The target is a bacterial PIN domain-containing protein, and the binder is a nanobody. Both are numbered sequentially along the chains shown.

Target sequence: MSCFLDTHITIWLYEKRLDLLSEKAKQYIEKNDLFISPVVKLEIEYLFEIKKIKDNSETICNFLEKTIDLKIEKSSFPEIIKISLNEKWTRDPFDRIIVAHSKLKDYTLISKDKKINKNYFRTLY

Starting binder sequence: EVQLVESGGGLVQTGDSLRLSCAASGSISSNSAMAWFRQAPGKQRELVARVLGGNYEDYADFAKVRFTISRDTAKQTVYLQMSSLRPEDTAVYYCAVAGNRGTYWGQGTQVTVSS

Modelled complex:
């Protein structure tokens, strides 16, 4: 099976902050193929640029590819955006696109974000 | 398009068991999440249990001990086995399937638990 990781989950896996993940989330991650939307890579780079994290998106994504086989999912961006227009429960464009991409692929999304959990019932944390 | 048909609701006594079924018509992927929600009078709809991709089962706290969700992927059917029913379990129970354009909902089946 396959699942998506949101940006924070991706960073926490890189930083080995497994203490921030629930046992359910850790078990699900261990049993599934792991993907991120390309917009997660963009958000990681943004966080690096504003000094919120120490390593850039290439470093983080390459490390996770080699260690846990993390892949960037390659669905059509126009199709993802079309779905994201319906995600009106948030004004955060990263979250709208991440959830829309998960919906397009019919994948579970790993995320601790409270708004995402309330508005997407395929969210696990 | 997906259509959902729930069955198995009814009037039961405290302590009884009941099994709900929900069959999906139309095409759903084996990765699709299927879930049971319930709505008691005057309350918001709440998750009871869900099955995610890989047959991962997740339960609300109130359901963990007394309820069991299961799926027959070949029949596109999700079940909810409810045991040790209590009056507070009285609600309309809804089946749900996650789709890419939103959630598909069944019509609901009434479960009433008398004292």
């Amino acid at each position: 099976m396959s699942c998506f990781l949101d940006t924070h989950i991706t960073i926490w896996l890189y930083e080995k902050r497994l203490d921030l993940l629930s046992e359910k989330a850790k078990q699900y991650i261990e049993k599934n193929d792991l993907f991120i939307s390309p917009v997660v890579k963009l958000e990681i780079e943004y966080l690096f640029e504003i000094k919120k994290i120490k390593d850039n998106s290439e470093t983080i994504c390459n490390f996770l590819e080699k260690t846990i086989d993390l892949k960037i999912e390659k669905s059509s961006f126009p199709e993802i955006i079309k779905i994201s227009l319906n995600e009106k429960w948030t004004r955060d464009p990263f979250d709208r696109i991440i959830v829309a991409h998960s919906k397009l692929k019919d994948y579970t999304l790993i995320s601790k974000d409270k708004k995402i959990n309330k508005n997407y019932f395929r969210t696990l944390y | 398009e997906v259509q959902l048909v729930e069955s198995g609701g009814g009037l039961v006594q405290t302590g009884d068991s009941l099994r709900l079924s929900c069959a999906a018509s139309g095409s759903i992927s084996s990765n699709s999440a299927m879930a049971w929600f319930r709505q008691a009078p005057g309350k918001q709809r709440e998750l009871v249990a869900r099955v995610l991709g890989g047959n991962y089962e997740d339960y609300a706290d109130f359901a963990k001990v007394r309820f069991t969700i299961s799926r027959d992927t070949a029949k596109q059917t999700v079940y909810l086995q409810m045991s040790s029913l209590r009056p507070e379990d009285t609600a309309v129970y809804y089946c749900a399937v996650a789709g890419n354009r939103g959630t598909y909902w069944g019509q609901g089946t009434q479960v009433t638990v008398s004292s």

Every structure, contact and outcome described here is a model's prediction; none has been measured in the laboratory.

## Trial 1: position 100

N100 sits in the binder's CDR3, where it makes only slight contact with the target's I83, K103 and L104. The replacement is N100->F, a large aromatic ring in place of a small polar side chain. I'm worried it might wreck binding. Should I be?

Yes, binding is predicted to worsen. The model no longer settles on a trustworthy placement for the complex, so there are no new contacts to read. Perhaps a bulky, nonpolar ring is a poor fit beside the charged K103. The working design remains the starting one.

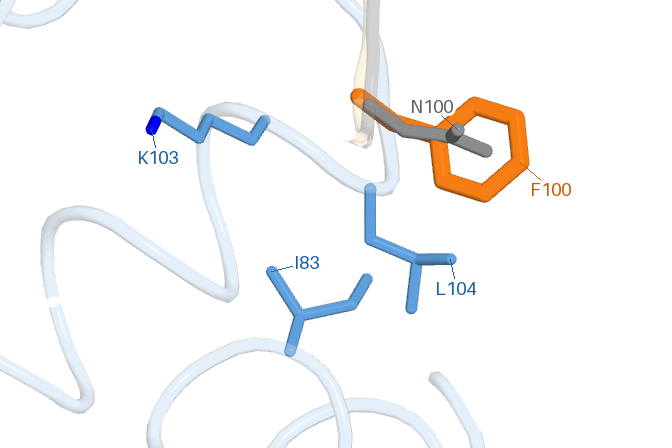
N100->F in close-up, with the old side chain in gray, the new one in orange and the target's I83, K103 and L104 in blue. Each close-up shows one of several predicted models, with close polar atoms joined by dashes; the description keeps to bonds found in a majority of the models.

## Trial 2: position 58

D58, in CDR2, packs against the target's K24 and forms a salt bridge with it. D58->E keeps the negative charge but makes the side chain longer. What verdict would you give this replacement for binding the target?

Unfavourable; predicted binding goes down. The model can't place the variant with confidence, so the fate of the salt bridge is unknown. Since the charge is unchanged, the extra length is the likelier problem. D58 stays.

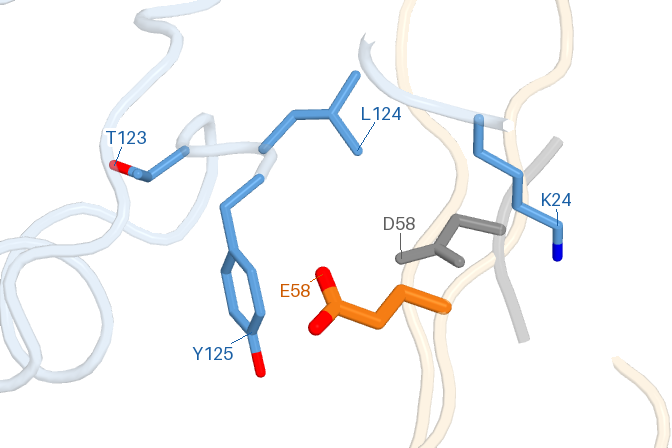
D58->E in close-up, with the target's K24, T123, L124 and Y125.

## Trial 3: position 103

T103, in CDR3, packs on the target's F121. T103->I swaps a partly polar side chain for a larger, fully nonpolar one. Does that leave binding intact?

No, it is predicted to impair binding. This is a puzzle, because a greasy side chain ought to suit an aromatic neighbour. The model offers no reliable pose, so the contacts can't explain the result. T103 stays in the working design.

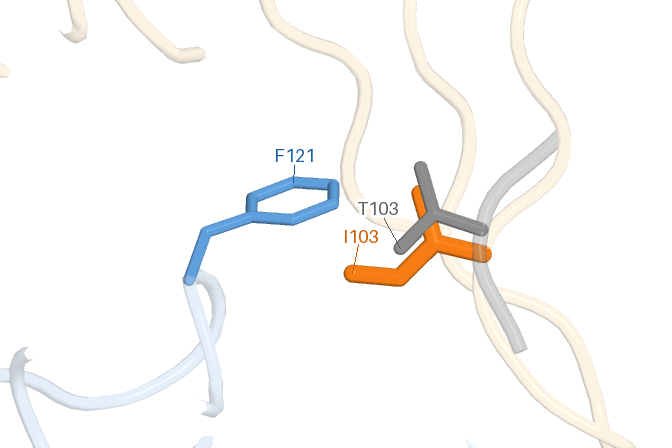
T103->I in close-up, with the target's F121.

## Trial 4: position 103 again

Now the same T103, still packed on the target's F121, becomes leucine: T103->L. Leucine has the same atoms as isoleucine, but branches at a different point. I'm worried it might wreck binding too. Should I be?

No, the model expects it to enhance binding, and T103->L joins the working design. L103 packs on F121 as threonine did, while the binder's L47 and R50 now pack there as well. S29 gains packing on the target's D106, and K64 no longer sits close to the like-charged K24. In exchange, N31 gives up a backbone hydrogen bond to R122, and A33 its packing on R122. The fuller nonpolar cover over F121 may be what helps, though isoleucine shows that being nonpolar isn't enough: shape seems to matter too.

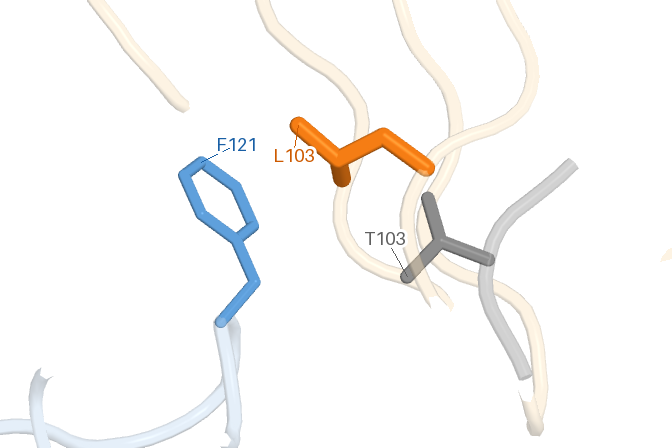
T103->L in close-up, with the target's F121.

## Trial 5: positions 56 and 101

Two replacements arrive together. Y56->F, in CDR2, removes a hydroxyl from a ring that packs on the target's K24, Y28 and L124. R101->A, in CDR3, removes a long, charged side chain that only grazes the target's N86. What verdict would you give the pair for binding the target?

Favourable; predicted binding goes up, and both replacements are carried forward. F56 packs on the same three residues, so the hydroxyl isn't needed for those contacts. A101 has no lasting contact with the target, and S29 loses its packing on D106. Nothing here separates the two changes, so neither can claim the gain.

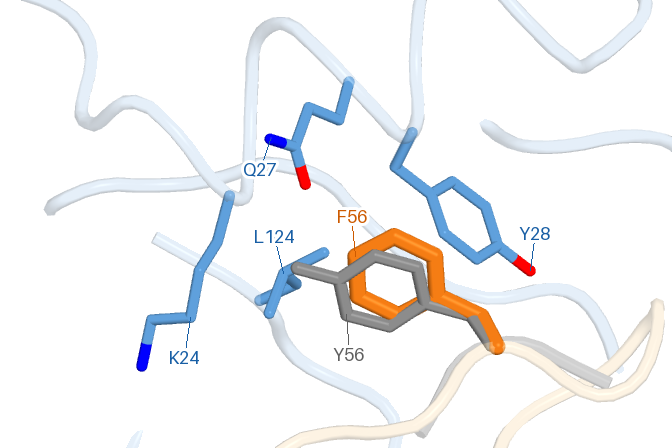
Y56->F in close-up, with the target's K24, Q27, Y28 and L124.

## Trial 6: position 50

R50, in CDR2, uses its side chain to hydrogen-bond to the backbone of the target's F121 and T123, and it also packs on F121. R50->L keeps some nonpolar bulk but gives up the charge and the hydrogen-bonding group. Does it leave binding intact?

No, it is predicted to impair binding severely. The model has no dependable pose to show for the variant. The likely reason is that leucine's side chain can't form hydrogen bonds, so it can't replace the two R50 makes. R50 stays.

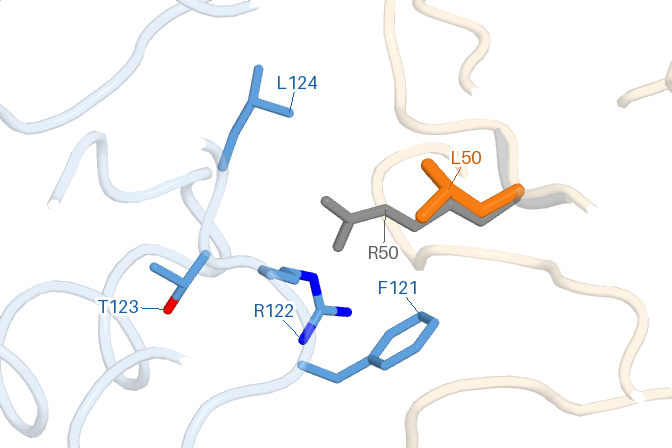
R50->L in close-up, the variant laid onto the earlier design's pose, with the target's F121, R122, T123 and L124.

## Trial 7: position 52

L52, in CDR2, packs on the target's Y28 and L124. L52->F offers a larger, aromatic side chain to the same nonpolar neighbours. I'm worried it might wreck binding. Should I be?

Yes, binding is predicted to worsen by a wide margin. The complex can't be modelled with any certainty, so the contacts are silent. One inference is that the ring is simply too big for the space leucine fills. The working design keeps L52.

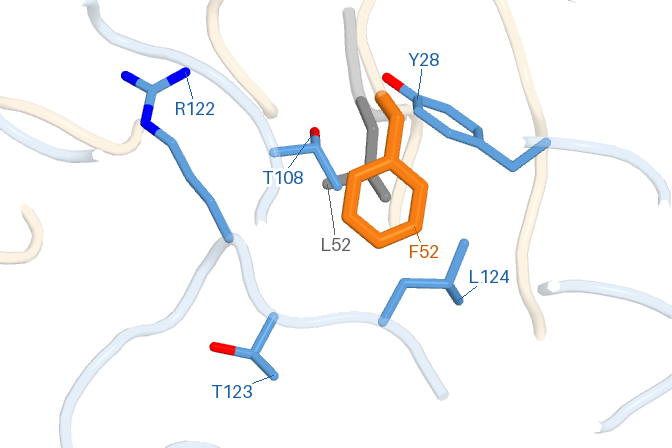
L52->F in close-up, with the target's Y28, T108, R122, T123 and L124.

## Trial 8: positions 54 and 56

Another pair, both in CDR2. G54->E puts a negatively charged side chain where glycine has only a slight contact with the target's M1. F56->Y restores the hydroxyl to the ring packed on K24, Y28 and L124. What verdict would you give the two together for binding the target?

Unfavourable; predicted binding goes down. Yet E54 packs on M1, and Y56 keeps all three of its partners. What disappears is the backbone hydrogen bond from the neighbouring G53 to the target's Y28, which may account for the drop. Which replacement is to blame can't be told from this trial. Neither is kept.

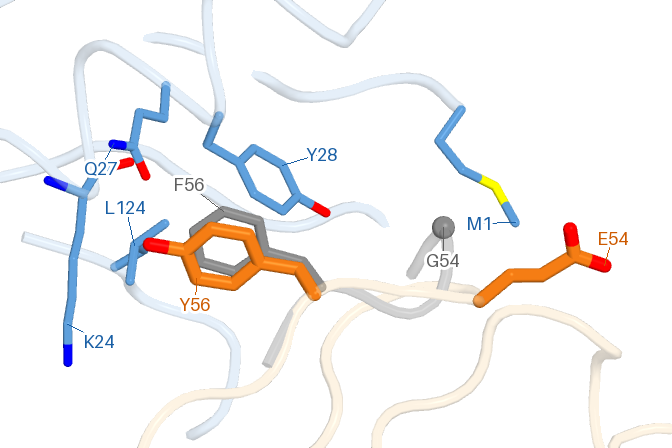
G54->E and F56->Y in close-up, with the target's M1, K24, Q27, Y28 and L124.

## Trial 9: position 52 again

L52 still packs on the target's Y28 and L124. This time the replacement is smaller: L52->V, nonpolar like leucine but shorter. Does it leave binding intact?

No, the model expects binding to be badly impaired. Again it finds no placement it trusts. With a larger side chain and a smaller one both predicted to do great harm, the spot seems to demand something very close to leucine's size and shape. L52 stays.

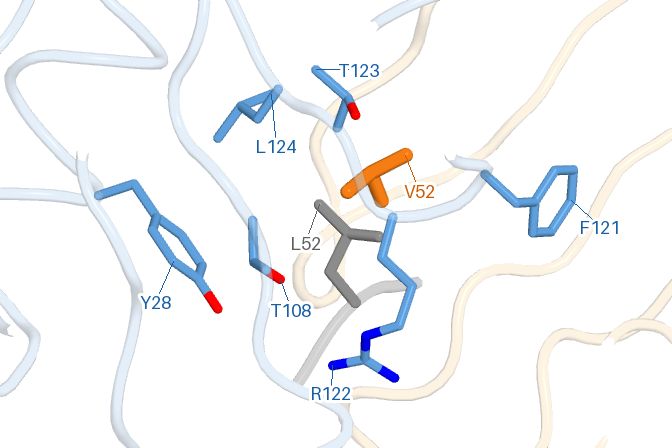
L52->V in close-up, with the target's Y28, T108, F121, R122, T123 and L124.

## Trial 10: position 98

A98, in CDR3, packs on the target's R122 and makes a backbone hydrogen bond to it. A98->S adds a single hydroxyl. I'm worried it might wreck binding. Should I be?

No, it is predicted to enhance binding, and A98->S enters the working design. S98 still packs on R122 and now hydrogen-bonds to the target's D106. Its backbone bond to R122 goes, but N31 makes one there instead, while S29 loses its hydrogen bond to D106. A small polar group close to a charged aspartate is a plausible source of the gain.

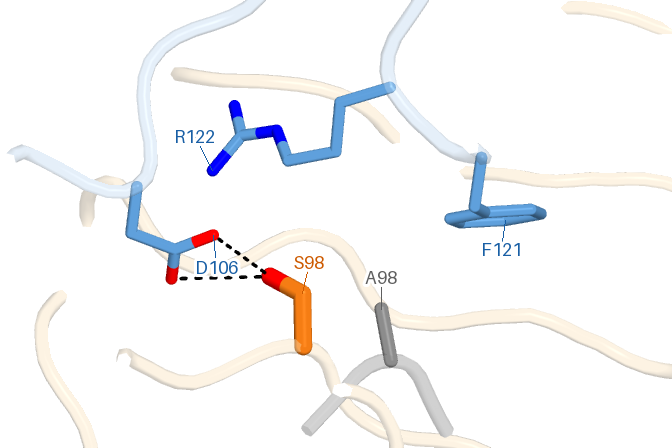
A98->S in close-up, with the target's D106, F121 and R122.

## Trial 11: position 31

N31, in CDR1, is busy: it packs on the target's M1, its side chain hydrogen-bonds to the backbone of D106, and its own backbone hydrogen-bonds to R122. N31->I trades the polar side chain for a nonpolar, branched one. What verdict would you give it for binding the target?

Unfavourable; predicted binding goes down steeply. I31 keeps no lasting contact with the target. S32 picks up a hydrogen bond to R122 and S98 packs on F121, but these don't make up the difference. Isoleucine's side chain can't hydrogen-bond, which probably accounts for part of the loss. N31 stays.

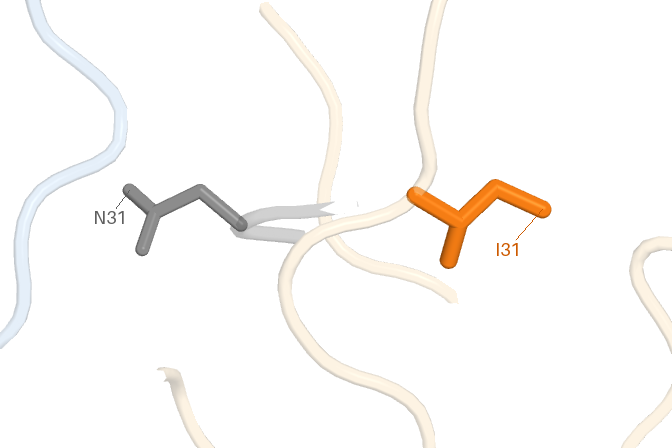
N31->I in close-up, the old binder laid onto the new pose, with no target residue close enough to be drawn.

## Trial 12: position 32

S32, next door in CDR1, lightly touches the target's D106 and R122. S32->A removes its hydroxyl. Does the replacement leave binding intact?

Yes, essentially untouched, by the model's reckoning. A32 makes the same light contacts with D106 and R122. The hydroxyl seems to contribute little here. With nothing gained, the working design keeps S32.

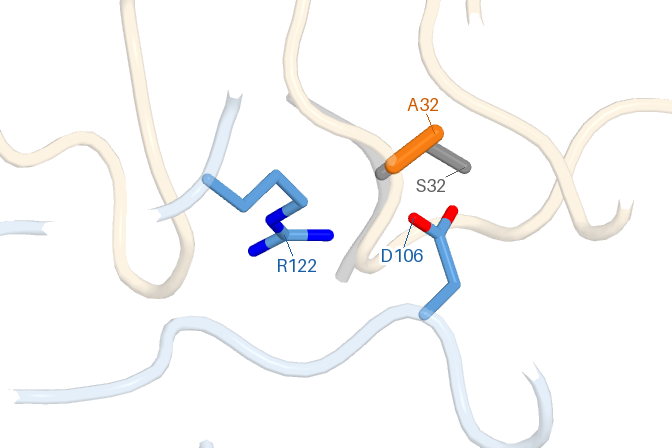
S32->A in close-up, with the target's D106 and R122.

## Trial 13: position 103 once more

L103 packs on the target's F121. L103->T puts back the original threonine, but in a binder that has changed elsewhere since. I'm worried it might wreck binding. Should I be?

No, it seems to leave predicted binding alone. T103 still packs on F121, and S98 joins it there, while R50 loses its packing on that ring. D58 gains packing on K24, and N100 on L104. These shifts may offset one another, so leucine's earlier advantage appears to depend on its surroundings. L103 stays.

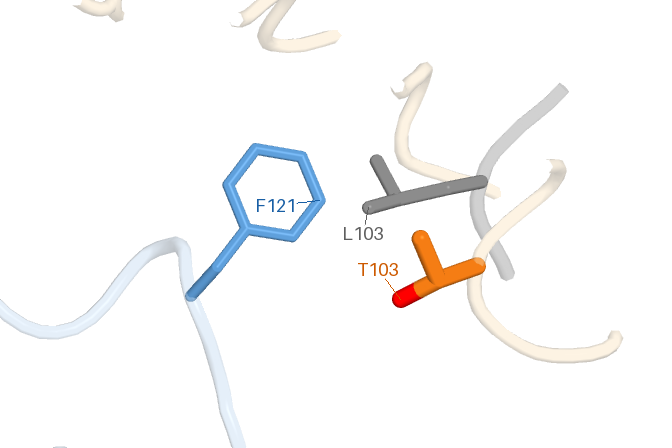
L103->T in close-up, with the target's F121.

## Trial 14: position 35

A35, in CDR1, is a small side chain packed on the target's F121. A35->K installs a long, positively charged one. What verdict would you give it for binding the target?

Unfavourable; predicted binding drops sharply. The model can't say with confidence how the variant would sit. A likely reason is that lysine brings both bulk and charge to a place where a tiny nonpolar group met an aromatic ring. A35 stays.

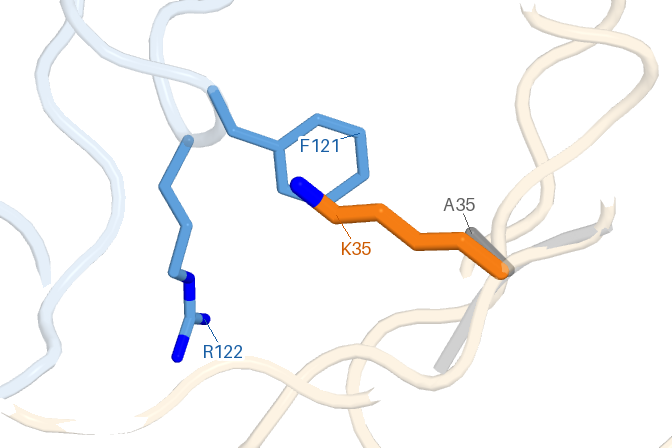
A35->K in close-up, the variant laid onto the earlier design's pose, with the target's F121 and R122.

## Trial 15: position 58 again

D58 holds its salt bridge with the target's K24. D58->N keeps nearly the same size but removes the negative charge. Does it leave binding intact?

No, it is predicted to impair binding. N58 has only faint contact with K24 and L124. Without a charge it can't form a salt bridge, which is the probable cause. Alongside the glutamate result, this suggests that the site wants both the charge and the shorter reach. D58 stays.

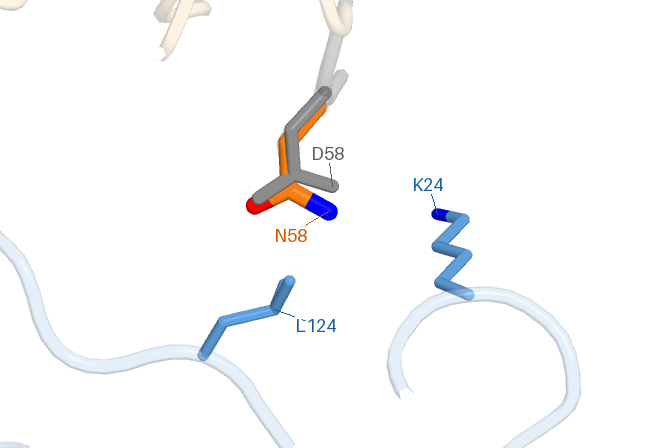
D58->N in close-up, with the target's K24 and L124.

## Trial 16: position 102

G102, in CDR3, has no lasting contact with the target. G102->Q gives it a long, polar side chain. I'm worried it might wreck binding. Should I be?

No, the model expects it to enhance binding, and G102->Q is carried forward. Q102 doesn't hold on to the target either. Instead its neighbour A101 now packs on the target's I83 and K103. The benefit may therefore be indirect, perhaps because replacing glycine makes the loop less flexible.

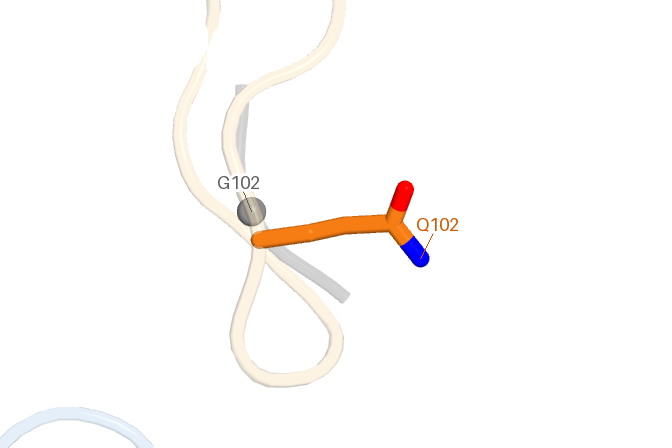
G102->Q in close-up, with no target residue close enough to be drawn.

## Trial 17: position 32 again

S32 now hydrogen-bonds to the target's D106. S32->Q is longer but still polar. What verdict would you give it for binding the target?

Neutral; predicted binding is flat. Q32 only brushes D106 and R122, and S98 loses its packing on R122. Even so, the prediction hardly moves, just as with alanine, so this position looks tolerant. S32 stays.

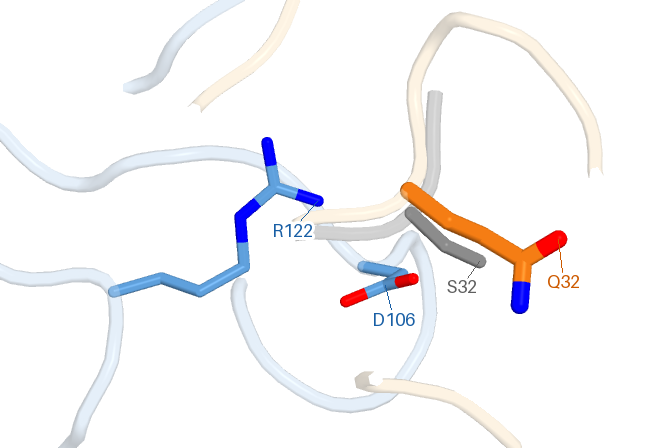
S32->Q in close-up, with the target's D106 and R122.

## Trial 18: position 53

G53, in CDR2, makes a backbone hydrogen bond to the target's Y28. G53->A adds just one methyl group. Does it leave binding intact?

No, it is predicted to impair binding. A53 packs on the target's M1, but N31 loses its own packing there, and the bond to Y28 is gone. Losing that bond is the likeliest cost, and even a methyl may be too much at this spot. G53 stays.

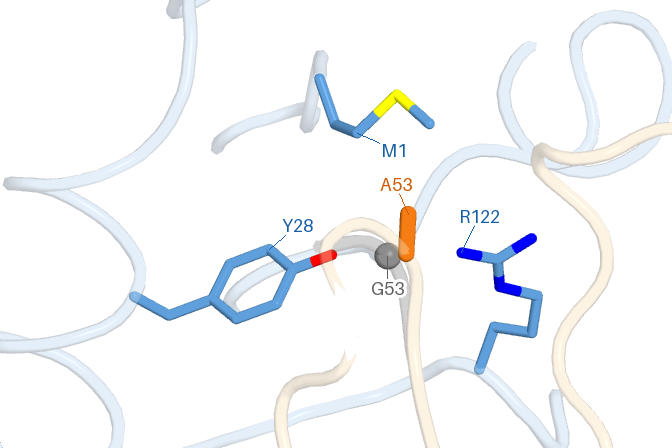
G53->A in close-up, with the target's M1, Y28 and R122.

## Trial 19: position 56 again

F56 packs on the target's K24, Y28 and L124. F56->L stays nonpolar but gives up the aromatic ring. I'm worried it might wreck binding. Should I be?

Yes, binding is predicted to worsen. L56 reaches the same three residues, yet L52 loses its packing on Y28. A flat ring probably fills this space better than leucine does. F56 stays.

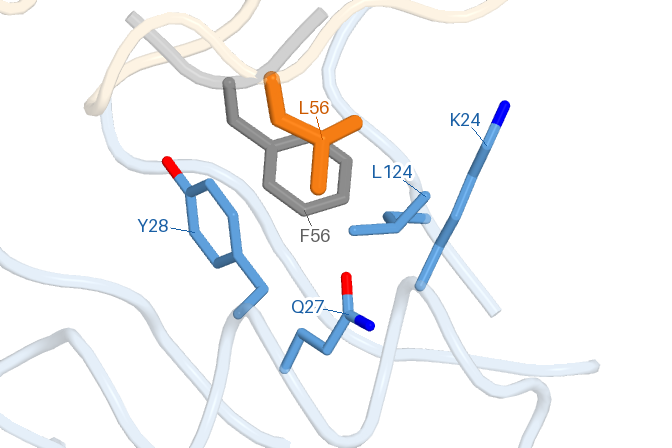
F56->L in close-up, with the target's K24, Q27, Y28 and L124.

## The best design

The overall best is the working design as it stood after trial 16. It differs from the start by Y56->F, A98->S, R101->A, G102->Q and T103->L. It is predicted to bind far better than the starting design, and the model is confident of its interface.

Final binder sequence: EVQLVESGGGLVQTGDSLRLSCAASGSISSNSAMAWFRQAPGKQRELVARVLGGNFEDYADFAKVRFTISRDTAKQTVYLQMSSLRPEDTAVYYCAVSGNAQLYWGQGTQVTVSS

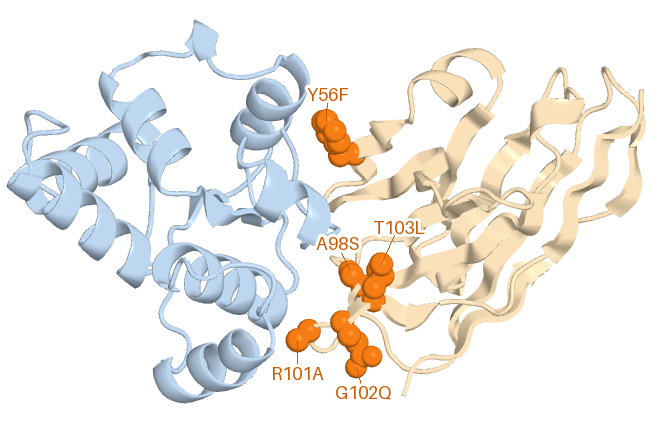
The whole final complex, with the target in pale blue, the binder in pale orange and the side chains that differ from the start as orange spheres.

## What this target wants from a binder

The predictions favor a binder that surrounds the target's F121. R50 matters greatly there, hydrogen-bonding to the backbone of F121 and T123. A35 should stay small and uncharged. At position 103, leucine or threonine can serve, depending on the surroundings, but isoleucine looks poor.

Around K24, Y28 and L124, the needs are exacting. Position 52 wants leucine, neither larger nor smaller. Position 58 wants aspartate, for its charge and its short reach. Position 53 wants glycine. Position 56 wants an aromatic ring; phenylalanine looks at least as good as tyrosine, though those two were compared only alongside other changes.

Near M1, D106 and R122, N31 is the polar anchor to protect, and a small polar serine at 98 helps. Position 32 is forgiving. At the I83 and K103 edge, A101 makes useful contact once Q102 is beside it, while a bulky ring at position 100 is best avoided.

Above all, the predictions warn against putting charge against F121, giving up side-chain hydrogen bonds at R50 or N31, and resizing a side chain that already fits.